User: The target is a PTS EIIA type-2 domain-containing protein from candidate phyla bacteria: MEILDILHPQCVNLNLKAKTKNELFEEMVDMMAAAGLLTNKKTALAAVKEREKLMSTGIGDGVAIPHAKCNAAEHLVAAFGRTGTGINYQSLDDEPVYLIFLLVTPESESSPHVKALARISRLLKHKFLRQSLLEAKTAQEVLDIIRDEDRRI
The starting binder is a nanobody, numbered sequentially: QVQLVESGGGLVQAGGSLRLSCAASGFDSDYPVYGWYRQAPGKEREFVAAINIILEKTYYADSVKGRFTISRDNAKNTVYLQMNSLKPEDTAVYYCAVGAVPLSPVPEEYDYWGQGTQVTVSS

Here is the predicted structure of the unmutated complex.
Amino acid sequence: MEILDILHPQCVNLNLKAKTKNELFEEMVDMMAAAGLLTNKKTALAAVKEREKLMSTGIGDGVAIPHAKCNAAEHLVAAFGRTGTGINYQSLDDEPVYLIFLLVTPESESSPHVKALARISRLLKHKFLRQSLLEAKTAQEVLDIIRDEDRRI
Amino acid sequence: QVQLVESGGGLVQAGGSLRLSCAASGFDSDYPVYGWYRQAPGKEREFVAAINIILEKTYYADSVKGRFTISRDNAKNTVYLQMNSLKPEDTAVYYCAVGAVPLSPVPEEYDYWGQGTQVTVSS
């Protein structure tokens, strides 16, 4: 699977307005719903919040991967977001978060869920990629950057 | 494919120490996190400690912070959990795991798990 199979162009936001972690979840889930990718926005938001309570999905180096398995989409879908001000996310390294991949996966798609999380995390381990995403000026640039790096790994 | 084998468990008196080992073989260098989790009978699997080899950071559950130390020997491809000042509450099966998102009790968020090693702390 390639990441662009699950990341829709309409779900790329380079200028998130959220100031808190919960506002971030709301803003990103709202974007996915507006793109027609969710069958139940309320269920998706609740599931992401519940998963976050178990342990922070802020994986370090300014990156978070909020996610949930819930029946709020017909297929695994992702969204990308960026904020310039940083969000206090209670990440594992105690640093603010600037780059966010949010993932919603139907309960029936357990294997794709794990593989997508692993692949997104591997992609974002590269400092050059994170810097390129921080400097991207358009949604298409984000998609191109992700596509090129995803195909190399 | 990755295989994880835990060792070093056993019976120890409260206040004692144990060192757990997690030997990894068949390893793909792309997994950034090695973690230790534990599960007491009738309870949910809980996070203990993790080391992220990409970020070069360690993380600990509050209940073990200051008592447990996670480390890795790159030459041996082995992750260790040094457990000091053990308490009866630390009694559990301890599991080693690898994945991309280290801090979840949900098995589907980790690609590989060991079979577990029993730690029993007598009072």
């Amino acid at each position: 699977m390639e990441i662009l199979d699950i990341l829709h162009p309409q779900c790329v936001n380079l200028n998130l307005k959220a100031k808190t972690k919960n506002e971030l979840f709301e803003e990103m889930v709202d974007m996915m719903a507006a793109a027609g990718l969710l069958t139940n926005k309320k269920t998706a938001l609740a599931a992401v919040k519940e998963r976050e309570k178990l342990m922070s999905t802020g994986i370090g180096d300014g990156v978070a991967i909020p996610h949930a398995k819930c029946n709020a989409a017909e297929h695994l879908v992702a969204a990308f977001g960026r904020t310039g001000t940083g969000i206090n996310y209670q990440s594992l390294d105690d640093e603010p978060v600037y780059l966010i991949f949010l993932l919603v996966t139907p309960e029936s798609e357990s294997s794709p869920h794990v593989k997508a999380l692993a692949r997104i995390s591997r992609l974002l381990k590269h400092k050059f990629l994170r810097q390129s995403l921080l400097e991207a000026k358009t949604a298409q640039e984000v998609l191109d950057i992700i596509r090129d790096e995803d195909r190399r790994i | 494919q990755v295989q994880l084998v835990e060792s070093g468990g056993g019976l120890v008196q409260a206040g004692g120490s144990l060192r757990l080992s997690c030997a990894a073989s068949g390893f793909d260098s792309d997994y950034p996190v090695y973690g230790w989790y534990r599960q007491a009978p009738g309870k949910e699997r809980e996070f203990v400690a993790a080391i992220n080899i990409i970020l070069e950071k360690t993380y600990y559950a509050d209940s073990v912070k200051g008592r447990f130390t996670i480390s890795r020997d790159n030459a041996k491809n082995t992750v260790y959990l040094q457990m000091n000042s053990l308490k009866p509450e630390d009694t559990a099966v301890y599991y080693c795991a690898v994945g991309a998102v280290p801090l979840s009790p949900v098995p589907e968020e980790y690609d590989y798990w060991g079979q577990g090693t029993q730690v029993t702390v007598s009072s």
Where do they meet?

Advisor: The nanobody's CDR3 lies across the target's helical residues Arg51, Val114, Leu117 and Ala118, its strand residue His67, and its loop residues Met55 and Leu92. CDR1 reaches target Arg122. All structures and binding outcomes here come from computation, not measurement.

User: What does Glu109→Asn in CDR3 do?

Advisor: Predicted affinity decreases. Glu109 forms a salt bridge with target Arg51 and a hydrogen bond with target His67. The shorter, neutral asparagine yields no reliable pose, so its contacts are unknown.

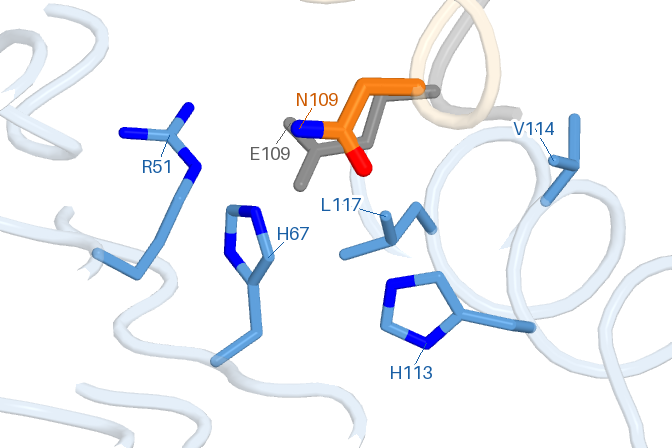
Glu109→Asn overlaid on the earlier pose near target Arg51 and His67, with the old side chain gray, the new orange and target residues blue. The close-ups each come from a single predicted structure, whose polar contacts are dashed; only those that persist from model to model count as bonds in the text.

User: And Asp30→Gly in CDR1?

Advisor: It far outperforms the start in silico and becomes the incumbent. Asp30's salt bridge to target Arg122 passes to binder Asp28, while binder Tyr31 and Leu55 gain packing on target Ala118 and Leu92, respectively. Glycine makes little contact itself, but its flexibility may let the loop settle.

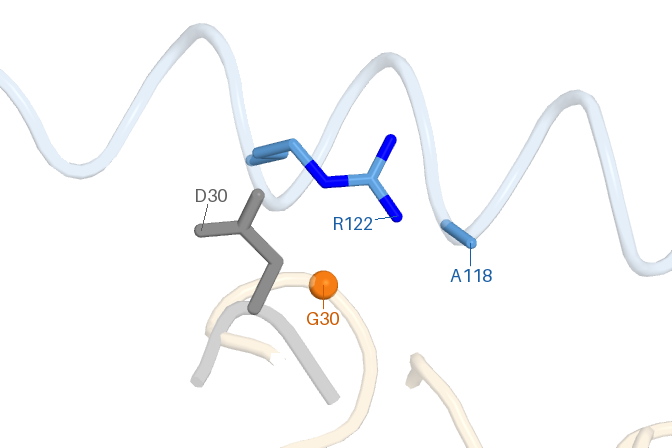
Asp30→Gly near target Ala118 and Arg122, with the old binder overlaid on the new pose.

User: What about Leu55→Gln in CDR2?

Advisor: It scores below the incumbent. Glutamine still rests against target Leu92 and adds a hydrogen bond to target Ile59's backbone, but a polar amide probably suits this greasy spot less well.

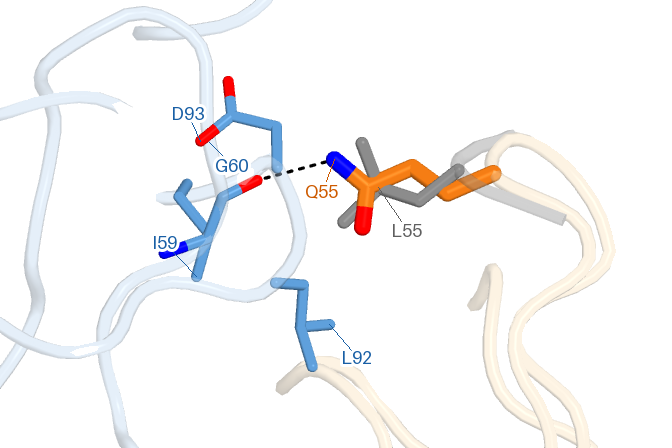
Leu55→Gln beside target Ile59 and Leu92.

User: How does Glu109→Gln fare?

Advisor: Predicted binding is sharply reduced, and again no dependable pose emerges. Glutamine matches glutamate's length, so both edits here point to the negative charge facing target Arg51 as the likely requirement.

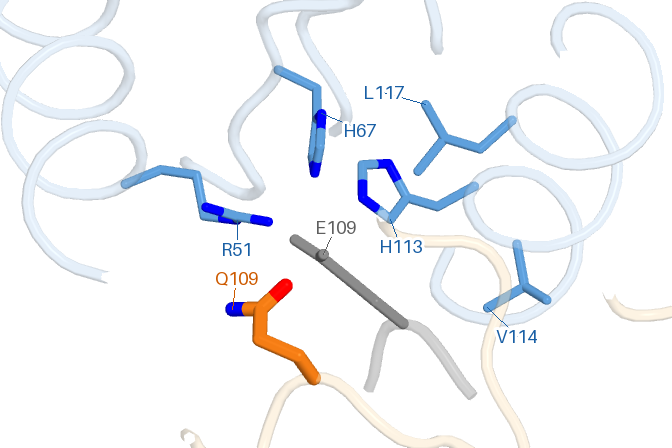
Glu109→Gln near target Arg51 and His67.

User: What happens with Ser29→Glu + Ala100→Pro?

Advisor: Predicted affinity increases, and both edits carry forward. In CDR1, Glu29 only grazes target Lys125. In CDR3, Pro100 keeps alanine's packing on target Leu117 and Ala118 and adds Val114, though the backbone hydrogen bond to target Ser121 drops out. Proline may stiffen the loop, but neither edit can be credited alone.

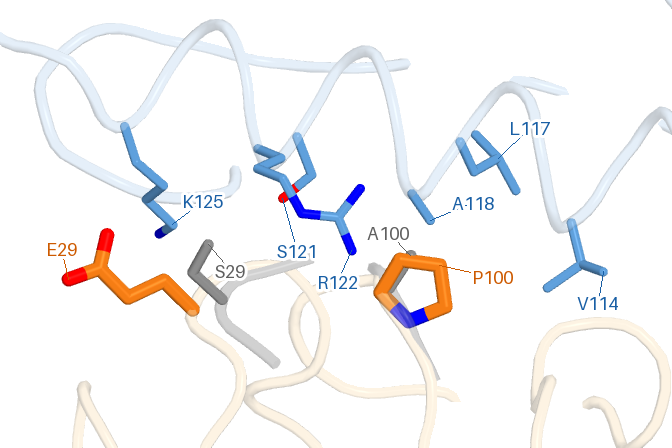
Ser29→Glu + Ala100→Pro along the target helix spanning Val114 to Lys125.

User: And Pro102→Tyr in CDR3?

Advisor: It underperforms badly in silico. Proline packs on target Thr57, Ile59 and Leu92. Tyrosine keeps only Ile59, reaching instead to target Leu117 and His67, with a hydrogen bond to the latter. The new contacts apparently cannot replace proline's compact fit.

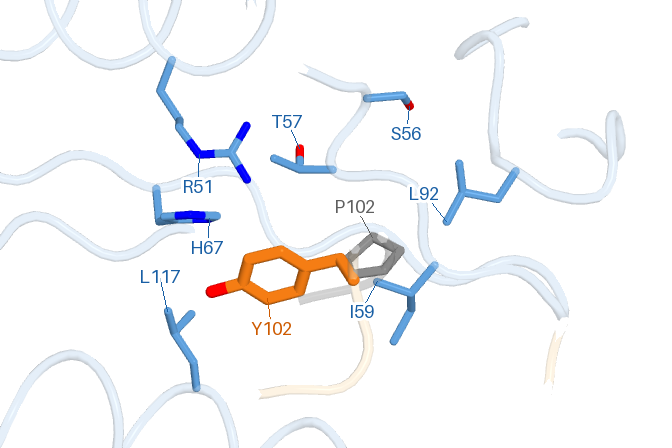
Pro102→Tyr among target Thr57, Ile59, His67, Leu92 and Leu117.

User: What about its neighbor, Leu103→Tyr?

Advisor: This is expected to reduce affinity greatly. Both side chains sit against target Met55 and Leu92, so the contacts don't explain it. A broad ring with a hydroxyl may fit this nonpolar patch poorly.

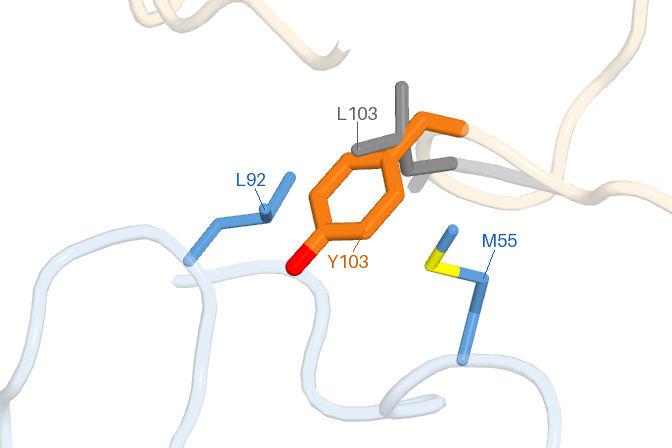
Leu103→Tyr beside target Met55 and Leu92.

User: How does Val101→Leu in CDR3 do?

Advisor: It scores above the incumbent and replaces it. Valine packs on target His67, whereas leucine just brushes that residue and target Arg51, Ile59 and Leu117. The benefit may be indirect: binder Pro100 regains the hydrogen bond to target Ser121, and binder Pro105 and Val106 settle onto target Met55 and Arg51, respectively, though binder Pro102 leaves target Thr57.

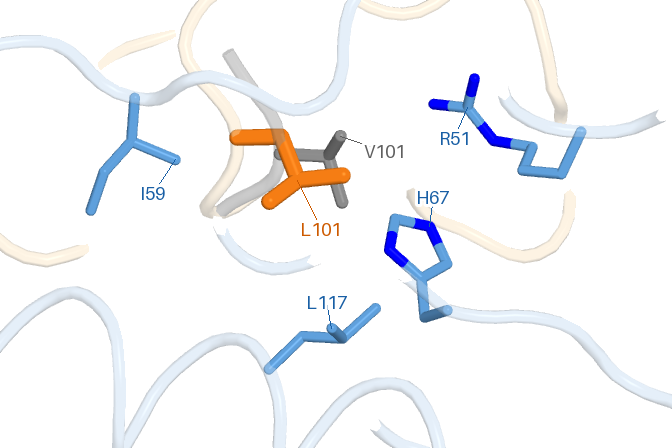
Val101→Leu among target Arg51, Ile59, His67 and Leu117.

User: And Val106→Gly + Asp111→Gly, both in CDR3?

Advisor: Predicted affinity decreases steeply. Position 106 loses its packing on target Arg51, while position 111 loses a salt bridge to target Lys115 and most of its contact with target Val114. Two glycines may also loosen the loop, and their effects cannot be separated.

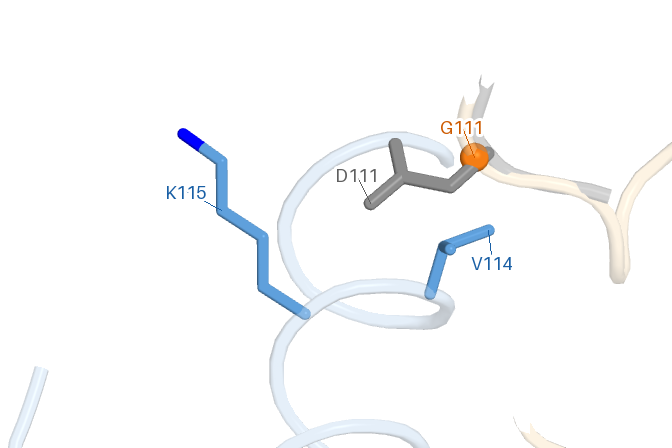
Asp111→Gly near target Val114 and Lys115.

User: What comes of Pro100→Met + Tyr112→Asn in CDR3?

Advisor: The pair scores far below the incumbent. Methionine shifts along the target helix toward Arg122, giving up Val114, Leu117 and the hydrogen bond to Ser121. Asn112 loses tyrosine's hydrogen bond to target Lys115, and binder Glu29 replaces Asp28 at target Arg122. Either edit could be responsible.

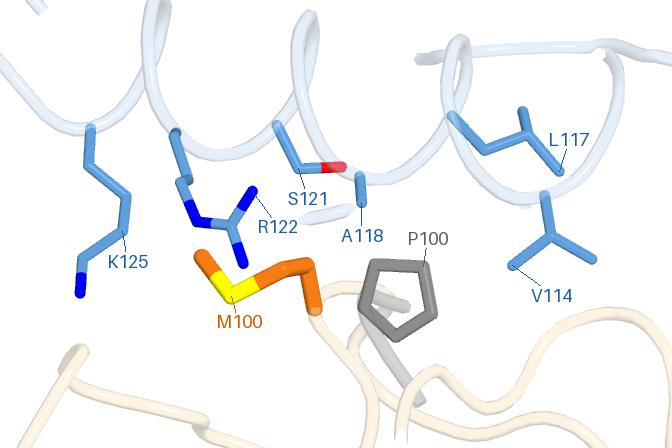
Pro100→Met beside target Val114, Leu117, Ala118, Ser121 and Arg122.

User: And Pro105→Tyr + Asp111→His?

Advisor: Predicted binding is much reduced. Tyr105 stays on target Met55, and His111 on target Val114 and Lys115, but the salt bridge disappears. Binder Leu55 and Leu103 also leave target Leu92. Lost charge, added bulk or both could be the cause.

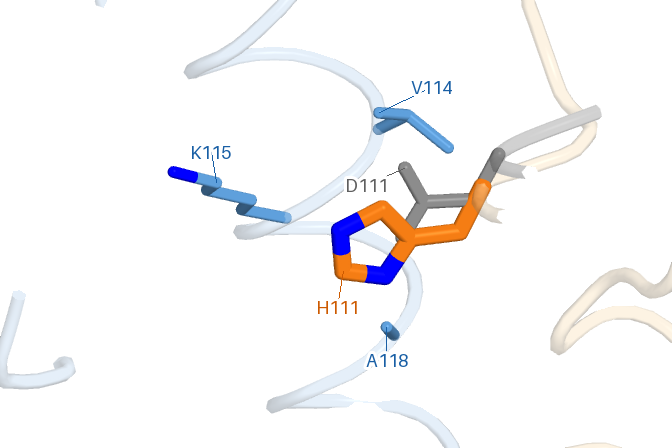
Asp111→His near target Val114 and Lys115.

User: What does Ser104→Lys in CDR3 do?

Advisor: It underperforms by a wide margin in silico. Serine only skims target Arg51, and the lysine variant has no trustworthy pose. A long, positive side chain may crowd or repel that arginine.

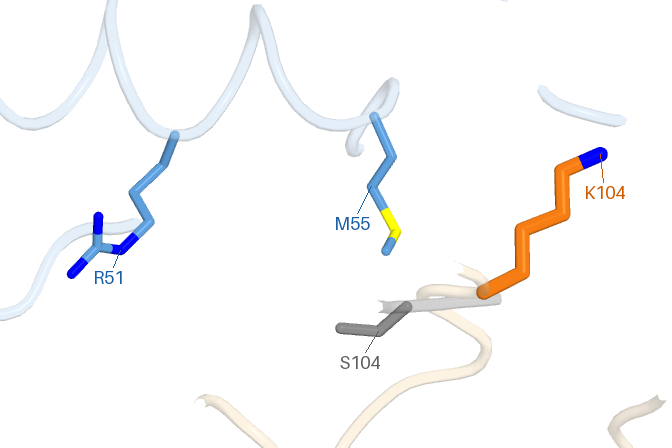
Ser104→Lys near target Arg51 and Met55.

User: How about Val33→Asn in CDR1?

Advisor: It is expected to enhance affinity and becomes the incumbent. Neither residue touches the target consistently. Elsewhere, binder Glu108 gains packing on target Lys69 and binder Tyr31 eases off target Ala118, but the contacts leave the improvement largely unexplained.

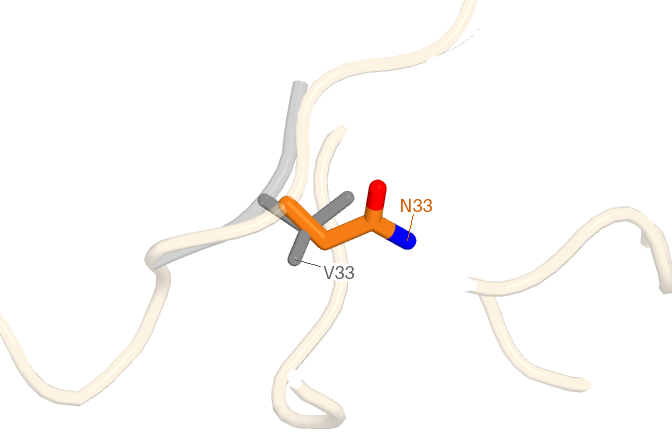
Val33→Asn, with no target residue near enough to draw.

User: And Tyr31→Ser, also in CDR1?

Advisor: Predicted affinity decreases. Tyrosine lightly touches target Ala118 and Arg122, while serine makes no lasting contact. Binder Asp111 also loses its salt bridge to target Lys115, and binder Glu108 leaves target Lys69, so the ring may help position CDR3.

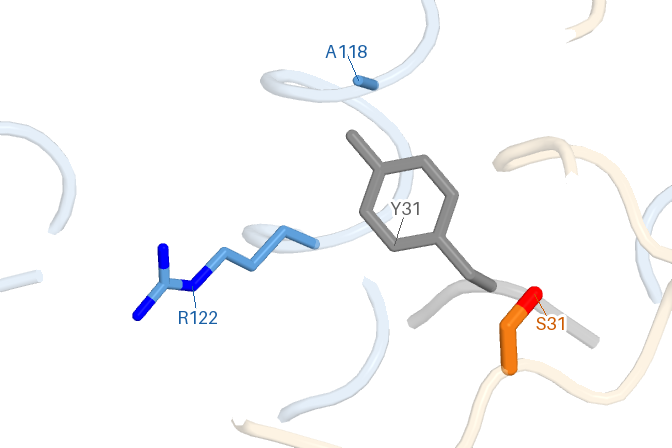
Tyr31→Ser near target Ala118 and Arg122.

User: What about Leu55→Ile?

Advisor: Predicted binding is essentially unchanged, so the incumbent stays. Isoleucine packs on target Leu92 as leucine does, while binder Lys57 and Pro102 replace Leu103 against that residue. Either aliphatic shape seems acceptable.

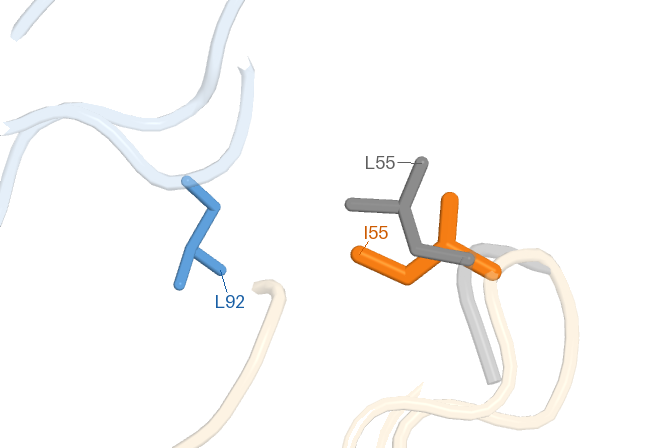
Leu55→Ile beside target Leu92.

User: Which design is best overall?

Advisor: The one carrying Ser29→Glu + Asp30→Gly + Val33→Asn + Ala100→Pro + Val101→Leu. It has a confidently modelled interface and far outperforms the start in silico: QVQLVESGGGLVQAGGSLRLSCAASGFDEGYPNYGWYRQAPGKEREFVAAINIILEKTYYADSVKGRFTISRDNAKNTVYLQMNSLKPEDTAVYYCAVGPLPLSPVPEEYDYWGQGTQVTVSS

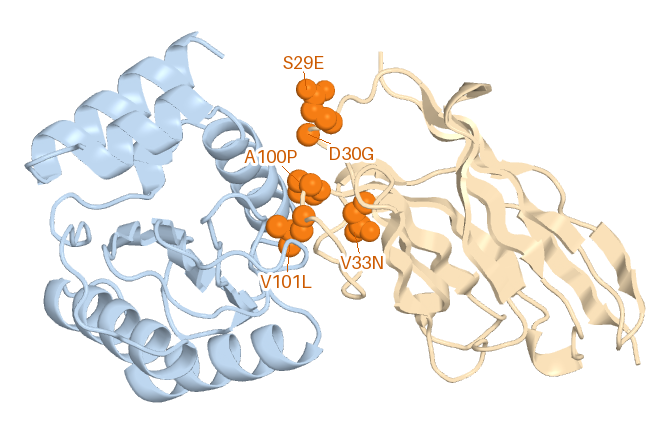
The final complex, with the target pale blue, the binder pale orange and side chains that differ from the start as orange spheres.

User: So what does this target want from a binder?

Advisor: The predictions favor acidic side chains facing its basic residues. The clearest case is binder Glu109, against target Arg51 and His67. Binder Asp28 pairs with target Arg122, and Asp111 with target Lys115, although neither is tested alone.

They also favor compact, nonpolar packing: binder Pro100 on target Leu117 and Ala118, Pro102 on target Ile59, Leu103 on target Met55 and Leu92, and leucine or isoleucine at binder position 55 on target Leu92. Binder Gly30, Tyr31, Asn33 and Leu101 make little direct contact and may help by shaping the loops.

On the binder, the predictions argue against neutral amides at 109, tyrosine at 102 or 103, lysine at 104, glutamine at 55 and serine at 31. An extra hydrogen bond is not enough if the side chain fits its surroundings less well.